# Fitting a nanobody to an exclusion protein

The surface this nanobody covers on its target, an exclusion protein from Enterobacteriaceae, is mostly helix, with adjoining loops and a mix of oily and charged side chains. All structures and effects on binding described here come from prediction, not from bench experiments.

Target: MASVFTPEQREELKARIIGLVHRNKRMTMSQLERATGAGWHTVRRCLVDVVACGDLYISGKYGVFVSEQAYQAWCKTLKKADPALGPEVT

Starting nanobody: QVQLVESGGGLVQAGDSLRLSCAASGRTDSIAAMGWFRQAPGKERERVASIILADDRIDYADSVKGRFTISRDNAKRTLYLQMNTLKPEDTAVYYCAAITLDLNMYWGQGTQVTVSS

Predicted structure:
């Protein structure tokens, strides 16, 4: 199966995803698909790269964050509003 | 569903080498990428090196390029970090991390590396 994904196209999309999460603080997979116009598999591959490089942090359930620290802060806010929601805050 | 256990840390002198290991267990067939991160006291955790398992694409932080080498042994489900020409600035707790295909992130407990001048 031939790949049509170029390194330059991948890098451009990754930069867009990083910028979107920084602007919005938290984004879900659906929000990233809508904002970029890219499909689920393409966004997923970009996220693997971006998170592996340490540029973003991901929770499989709660979405994509700028950092682990941002995720933890968000979790505290979520539990404050509805204690039944969200993961255990550490 | 993925467990990661680091080993190989220790106290060494500047200029020395160390090799870190990370043993992966559980649903290791679901891992899409692995990497090494480090955290010095009072600092944010930073990426050191990463590898995308599907195509062996490797990336290094600028501060370690030319000195550190990431590698893996598929048969043993083990990730390695060869650290050469160590500097005091490399002192940190080093963590192994894995990202699975369903975009979950798993961390090991960390192993301490201390480089004295």
């Amino acid at each position: 199966m031939a790949s049509v994904f170029t390194p330059e196209q991948r890098e451009e999309l990754k930069a867009r995803i990083i910028g979107l999460v920084h602007r919005n603080k938290r984004m879900t997979m659906s929000q990233l698909e809508r904002a970029t116009g890219a499909g689920w598999h393409t966004v997923r591959r970009c996220l693997v790269d971006v998170v592996a490089c340490g540029d973003l942090y991901i929770s499989g359930k709660y979405g994509v964050f700028v950092s682990e620290q941002a995720y933890q802060a968000w979790c505290k806010t979520l539990k404050k509003a509805d204690p039944a929601l969200g993961p255990e805050v550490t | 569903q993925v467990q990661l256990v680091e080993s190989g840390g220790g106290l060494v002198q500047a200029g020395d080498s160390l090799r870190l290991s990370c043993a992966a267990s559980g649903r290791t067939d679901s891992i899409a990428a692995m990497g090494w991160f480090r955290q010095a006291p009072g600092k944010e955790r930073e990426r050191v090196a990463s590898i995308i398992l599907a195509d062996d694409r490797i990336d290094y932080a600028d501060s370690v390029k030319g000195r550190f080498t990431i590698s893996r042994d598929n048969a043993k489900r083990t990730l390695y970090l060869q650290m050469n020409t160590l500097k005091p600035e490399d002192t940190a707790v080093y963590y192994c991390a894995a990202i699975t295909l369903d975009l979950n992130m798993y961390w090991g407990q960390g192993t301490q590396v201390t480089v004295s001048s």

Residues are numbered sequentially along each chain, not by an antibody scheme, and belong to the binder unless marked as the target's. Each variant is compared with the parent, the best design so far.

## CDR2 and CDR3 along the helix

Ala54 in CDR2 has no steady target contact. Would glutamate in its place be expected to raise or lower binding?

Result: Raise it, most likely. Glu54 forms a salt bridge with target Arg45, probably supplying a charge partner that alanine cannot, and framework Glu44 gains contact with target Gln69. This variant becomes the parent.

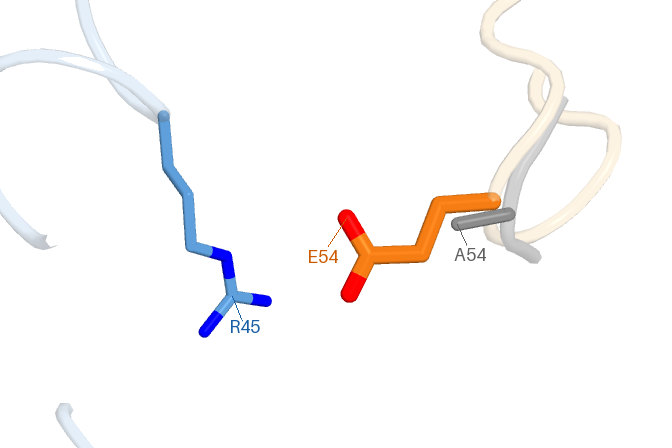
Glutamate in place of Ala54 beside target Arg45, with the old side chain gray, the new one orange and target residues blue. Here and below, any dashes link polar atoms that lie close in one sampled model; the text counts only contacts that most of the models share.

Glu54 now pairs with target Arg45, while CDR3's Met105 rests on target Val51. Would isoleucine in place of Glu54, with threonine in place of Met105, mature affinity?

Result: No, predicted affinity erodes sharply. No reliable complex emerges. Losing the charge or shortening the oily side chain could each be responsible.

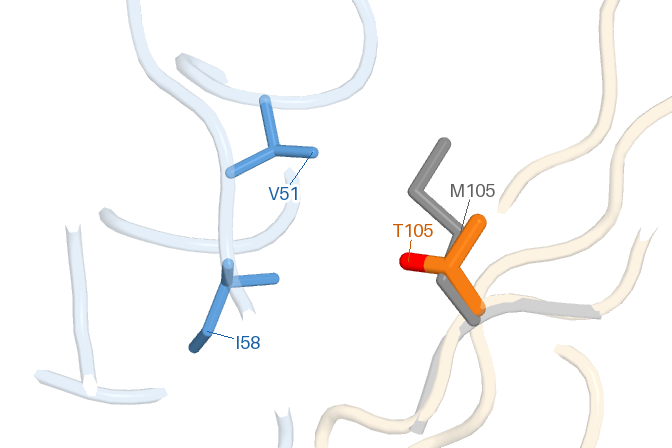
Threonine in place of Met105, with target Val51 and Ile58.

Asp59 in CDR2 touches target Cys53, and Ile99 in CDR3 meets target Val51 and Ala52. Do histidine in place of Asp59 and tyrosine in place of Ile99 improve binding?

Result: No, modelled binding is far worse, and the nanobody's placement is uncertain. Either ring might crowd the interface.

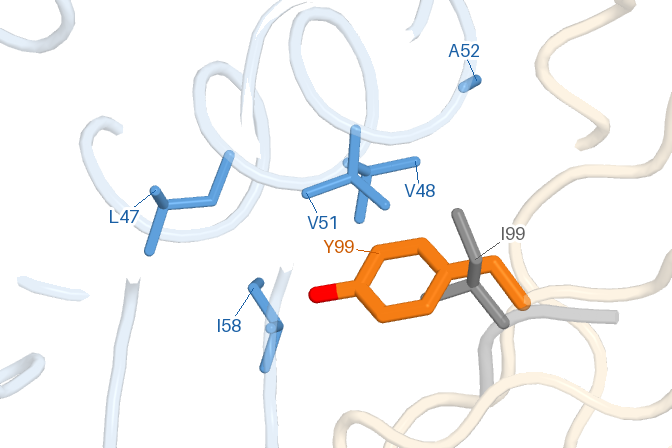
Tyrosine in place of Ile99, near target Val48, Val51 and Ala52.

Ser50 in CDR2 sits against target Ala52 and hydrogen-bonds to its backbone. Is arginine in place of Ser50 a predicted improvement?

Result: No, a large predicted step backward, with no dependable docking. Arginine is probably too long for a position so near the helix.

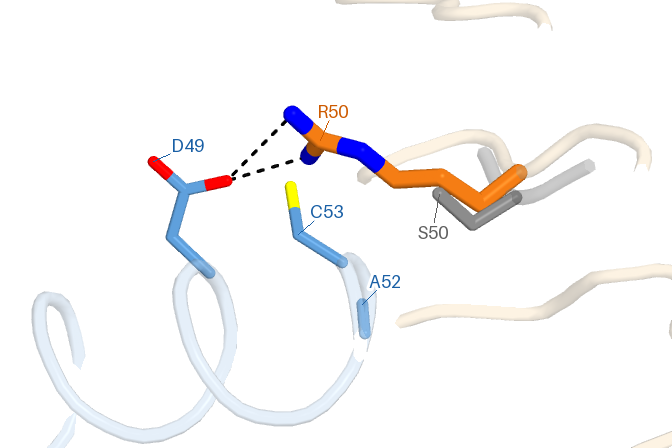
Arginine in place of Ser50, with target Asp49, Ala52 and Cys53.

Ile52 in CDR2 grazes target Val48, Asp49 and Ala52, while Ile99 contacts target Val51 and Ala52. Could leucine in place of Ile52, plus threonine in place of Ile99, tighten the hold?

Result: No, the computed hold is much looser, and the binding geometry is unresolved. Threonine's hydroxyl may suit the oily patch poorly, though it is not tested alone.

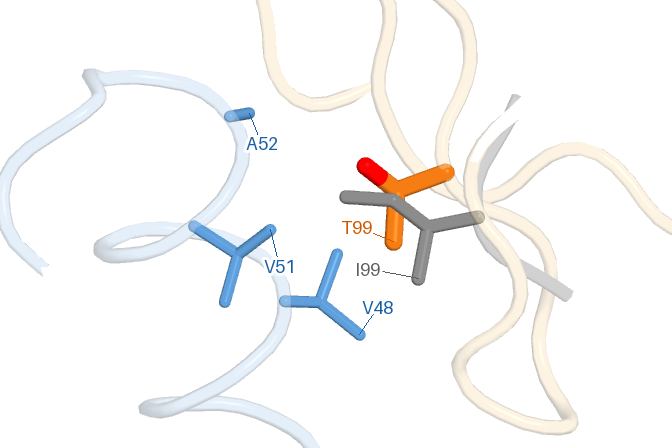
Threonine in place of Ile99, with target Val48, Val51 and Ala52.

## CDR3 and its neighbors

Leu103 in CDR3 nestles among target Met29, Arg44, Leu47 and Ile58. Does aspartate in its place strengthen, weaken or preserve binding?

Result: It weakens binding greatly, by this estimate, leaving no trustworthy pose. Despite the nearby arginine, this largely hydrophobic site probably penalizes a buried charge.

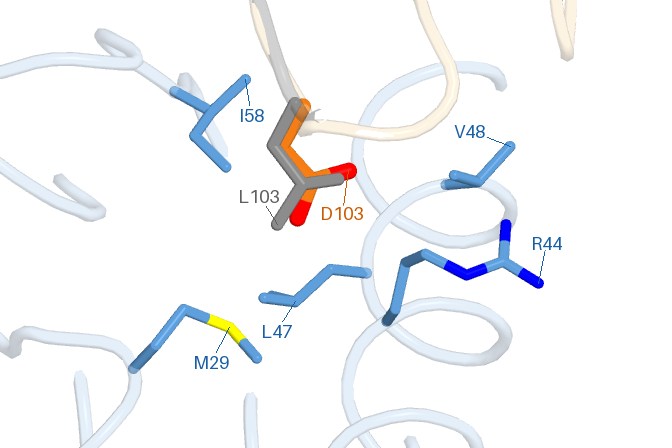
Aspartate in place of Leu103, overlaid on the parent's pose near target Met29, Arg44, Leu47 and Ile58.

Ile99 lies against target Val51 and Ala52. Should leucine in its place raise or lower binding?

Result: Raise it, by prediction. Leu99 contacts target Val48 and Val51. Ile52 settles onto target Asp49 and Ala52, while Met105 leaves target Val51. Leucine keeps the oily character but branches farther from the backbone, which may fit the two valines better. This is the new parent.

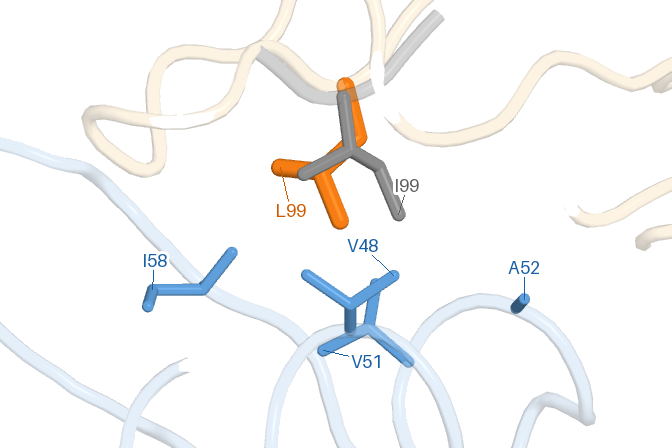
Leucine in place of Ile99, with target Val48, Val51, Ala52 and Ile58.

Leu101 in CDR3 only brushes target Trp40 and Arg44. Would proline in its place count as affinity maturation?

Result: No, it erodes predicted affinity. Pro101's backbone hydrogen-bonds to target Arg44, and Leu103 gains target Leu47 but loses its backbone hydrogen bond to target Gly60. Proline may constrain the loop awkwardly in this parent.

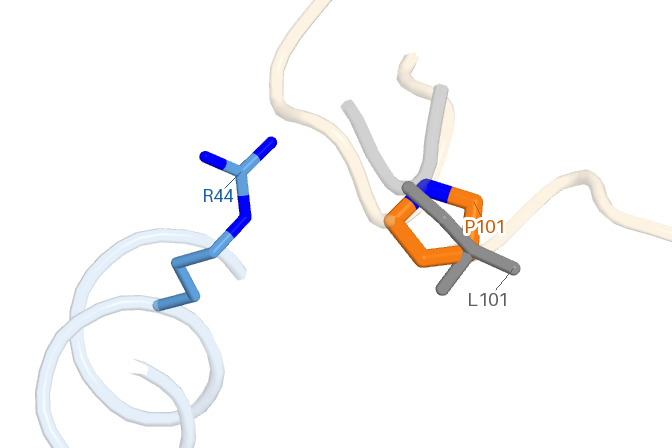
Proline in place of Leu101, beside target Arg44.

Ile52 touches target Asp49 and Ala52; Leu103 contacts target Met29, Arg44 and Ile58 and bonds to target Gly60. Do arginine in place of Ile52 and phenylalanine in place of Leu103 help?

Result: No, predicted binding drops steeply, without a credible arrangement of the chains. Both replacements are larger, so either could cause crowding.

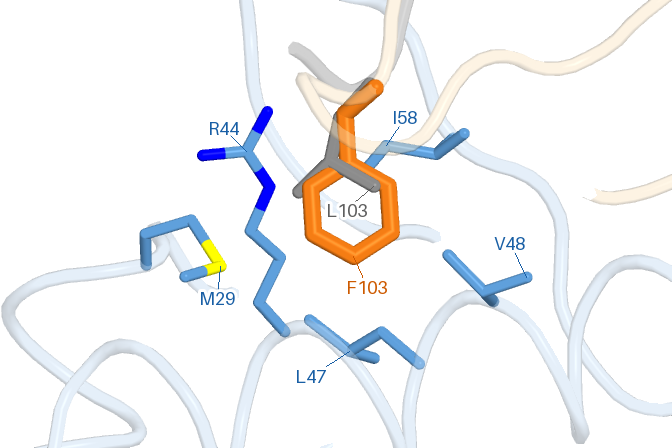
Phenylalanine in place of Leu103, among target Met29, Arg44, Leu47 and Ile58.

## The CDR2 face

Asp59 leans on target Cys53. Is asparagine in its place an improvement?

Result: No, the two are computed to be roughly equal. Asn59 skims target Ala52 and Cys53, suggesting that the negative charge matters little. The parent stays.

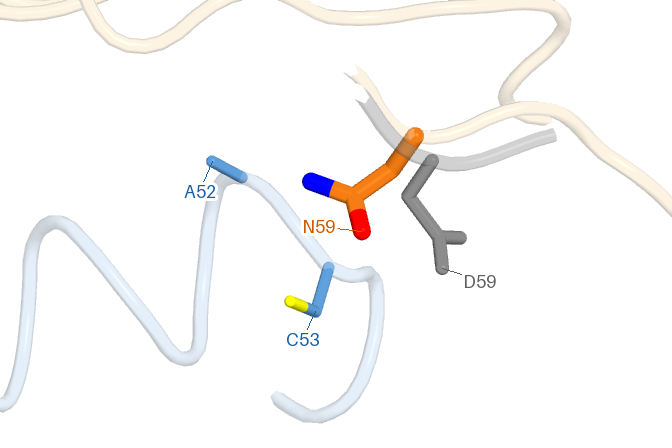
Asparagine in place of Asp59, with target Ala52 and Cys53.

Ile52 rests on target Asp49 and Ala52. Could leucine in its place, this time alone, give a tighter hold?

Result: No, a looser hold is expected. Leu52 keeps both contacts and adds target Val48, while Leu103's bond to target Gly60 disappears. Extra contact evidently need not mean a better fit.

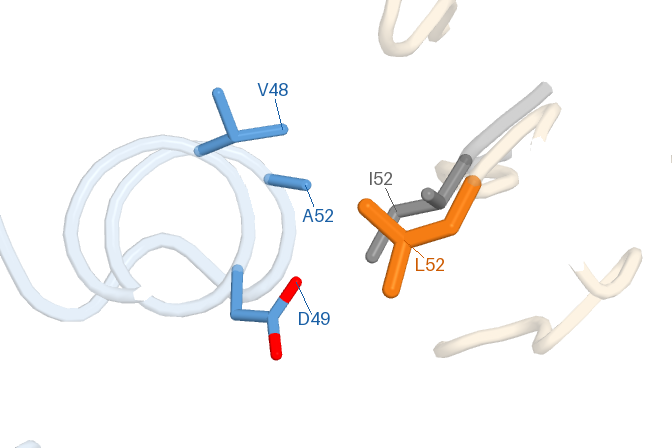
Leucine in place of Ile52, with target Val48, Asp49 and Ala52.

Ile52 meets target Asp49 and Ala52, and Leu101 glances off target Trp40 and Arg44. Does threonine in place of Ile52, with proline in place of Leu101, strengthen, weaken or preserve binding?

Result: It weakens modelled binding considerably. Thr52 keeps only target Asp49, Pro101 remains peripheral, and the bond to target Gly60 goes. New salt bridges, from Glu54 to target Arg44 and Arg57 to target Glu11, do not compensate. Proline alone costs less, so a polar residue at 52 probably adds to the damage.

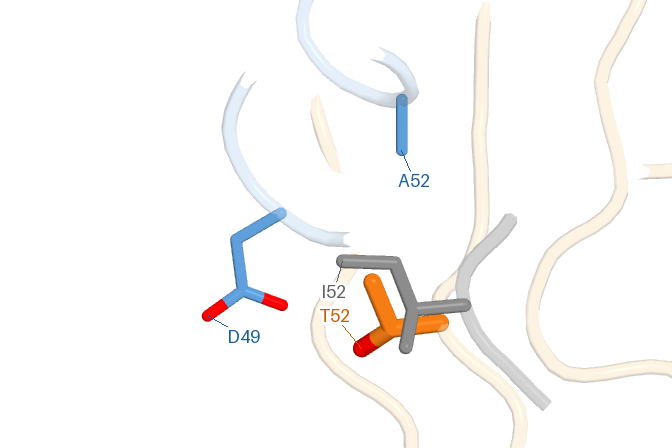
Threonine in place of Ile52, with target Asp49 and Ala52.

Would valine in place of Ile52, which contacts target Asp49 and Ala52, raise or lower binding?

Result: Neither; predicted binding is about unchanged, and the parent stays. Val52 lightly touches target Arg45, Val48, Asp49 and Ala52. Like isoleucine, it is nonpolar and branches next to the backbone, a combination this position seems to prefer.

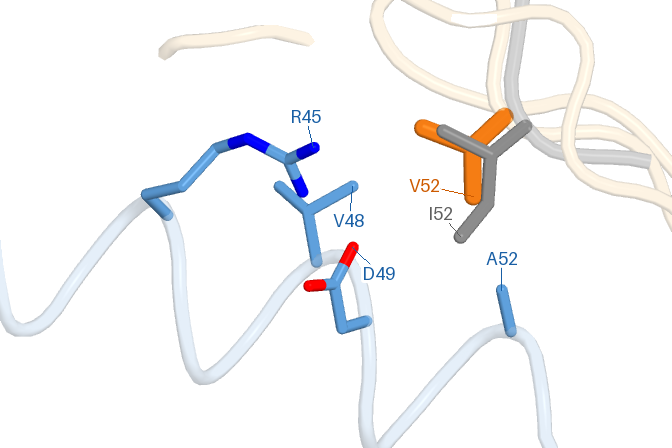
Valine in place of Ile52, with target Arg45, Val48, Asp49 and Ala52.

## Around the target's loop and arginines

Asn104 in CDR3 just reaches target Gly60. Would histidine in its place mature affinity?

Result: No, computed affinity stays roughly flat, so the edit is dropped. His104 makes the same faint contact. Leu103 gains target Leu47 and loses its bond to target Gly60, so that bond alone is unlikely to explain the earlier setbacks.

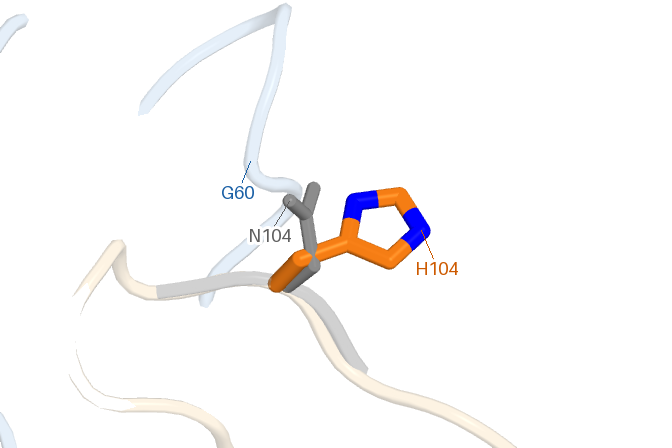
Histidine in place of Asn104, beside target Gly60.

Leu53 in CDR2 has no stable target contact, and Leu101 grazes target Trp40 and Arg44. Do valine in place of Leu53 and proline in place of Leu101 improve binding?

Result: Yes, predicted binding goes up, and both edits enter the parent. Pro101's backbone bonds to target Arg44, while the bond to target Gly60 is lost. Glu54 adds a salt bridge to target Arg44 and packs against target Arg45, which Asp55 now also bridges. Val53 makes no steady contact, yet proline without it fares worse, so it may help indirectly by positioning CDR2's acids.

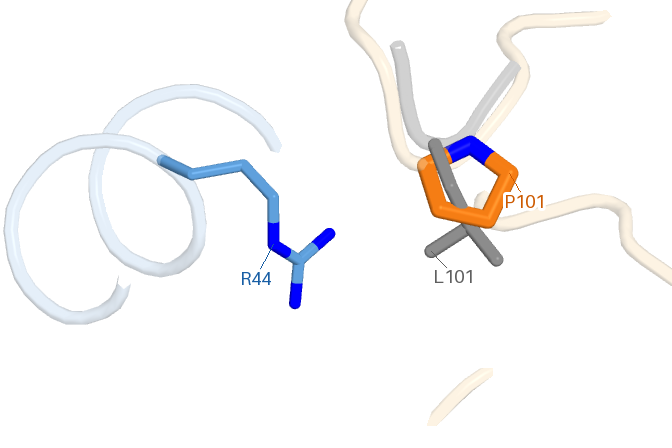
Proline in place of Leu101, next to target Arg44, in the variant with Val53.

Asn104 still skirts target Gly60. Is isoleucine in its place an improvement?

Result: No, a major predicted step backward. Ile104 finds no steady contact, and the contacts Glu54 and Asp55 just gained vanish. Since histidine is tolerated in the previous parent, an oily, branched residue here may disturb the loop and shift the whole nanobody.

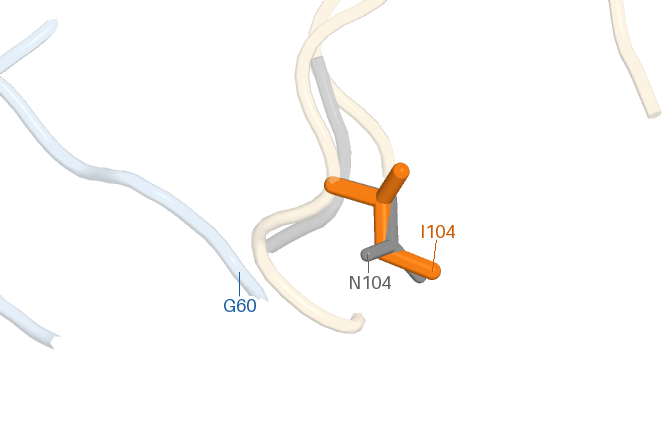
Isoleucine in place of Asn104, with target Gly60.

## CDR2 and CDR1 against the helix

Ser50 touches target Ala52 and bonds to its backbone. Could asparagine in its place tighten the hold?

Result: Yes, the modelled hold is tighter, making this the parent. Asn50 contacts target Ala52 without the hydrogen bond. Ile52 moves from target Asp49 and Ala52 to target Val48, Met105 regains target Val51, and Glu54 loses its packing on target Arg45 but keeps the salt bridge. A modest size increase may reseat the oily residues, though the contacts offer no firm explanation.

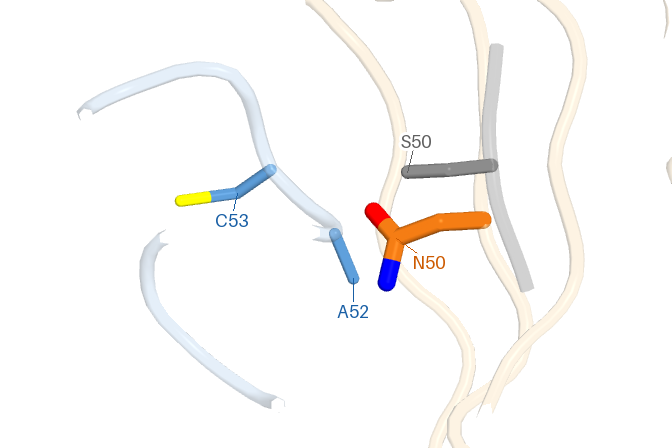
Asparagine in place of Ser50, with target Ala52 and Cys53.

Ala32 in CDR1 sits against target Val48. Does phenylalanine in its place strengthen, weaken or preserve binding?

Result: It weakens binding severely, by this estimate, and no convincing complex forms. The ring probably cannot fit where a methyl group already reaches the helix.

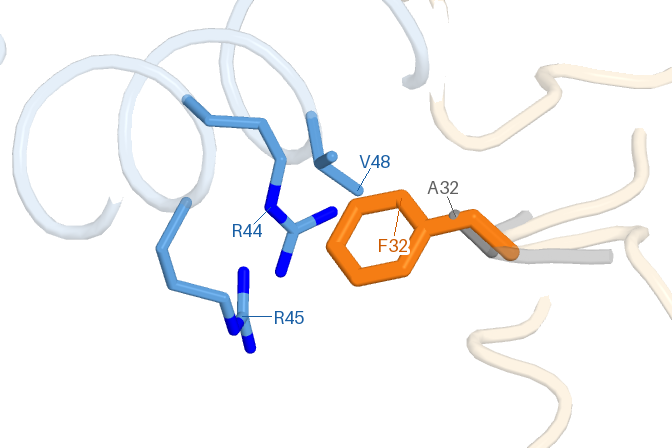
Phenylalanine in place of Ala32, overlaid on the parent's pose near target Arg44, Arg45 and Val48.

## What the target wants

The best design carries Asn50, Val53, Glu54, Leu99 and Pro101. It has a confidently modelled interface and is predicted to bind far better than the starting nanobody.

Final design: QVQLVESGGGLVQAGDSLRLSCAASGRTDSIAAMGWFRQAPGKERERVANIIVEDDRIDYADSVKGRFTISRDNAKRTLYLQMNTLKPEDTAVYYCAALTPDLNMYWGQGTQVTVSS

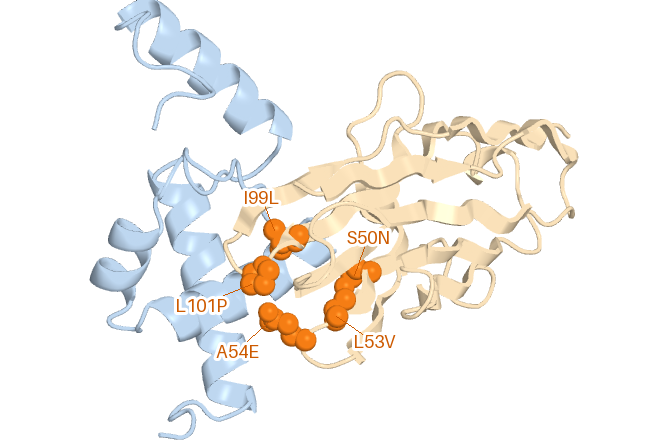
The final complex, with the target pale blue, the binder pale orange and changed side chains as orange spheres.

The predictions favor closely fitted nonpolar side chains over target Val48 and Val51: alanine at 32, isoleucine or valine at 52, leucine at 99 and methionine at 105. Leu103 suits the site formed by target Met29, Arg44, Leu47 and Ile58, and a compact polar residue at 50 suits target Ala52.

Beside this patch, they favor acids at 54 and 55 facing target Arg44 and Arg45. Pro101 is favored only alongside Val53. Two unedited salt bridges complete the interface, from binder Arg45 to target Glu68 and from binder Arg57 to target Asp49.

The computed results argue against bulk at 32 or 50, leucine or threonine at 52, aspartate at 103 and isoleucine at 104. Rings at 99 and 103 are also suspect, although they appear only in paired edits.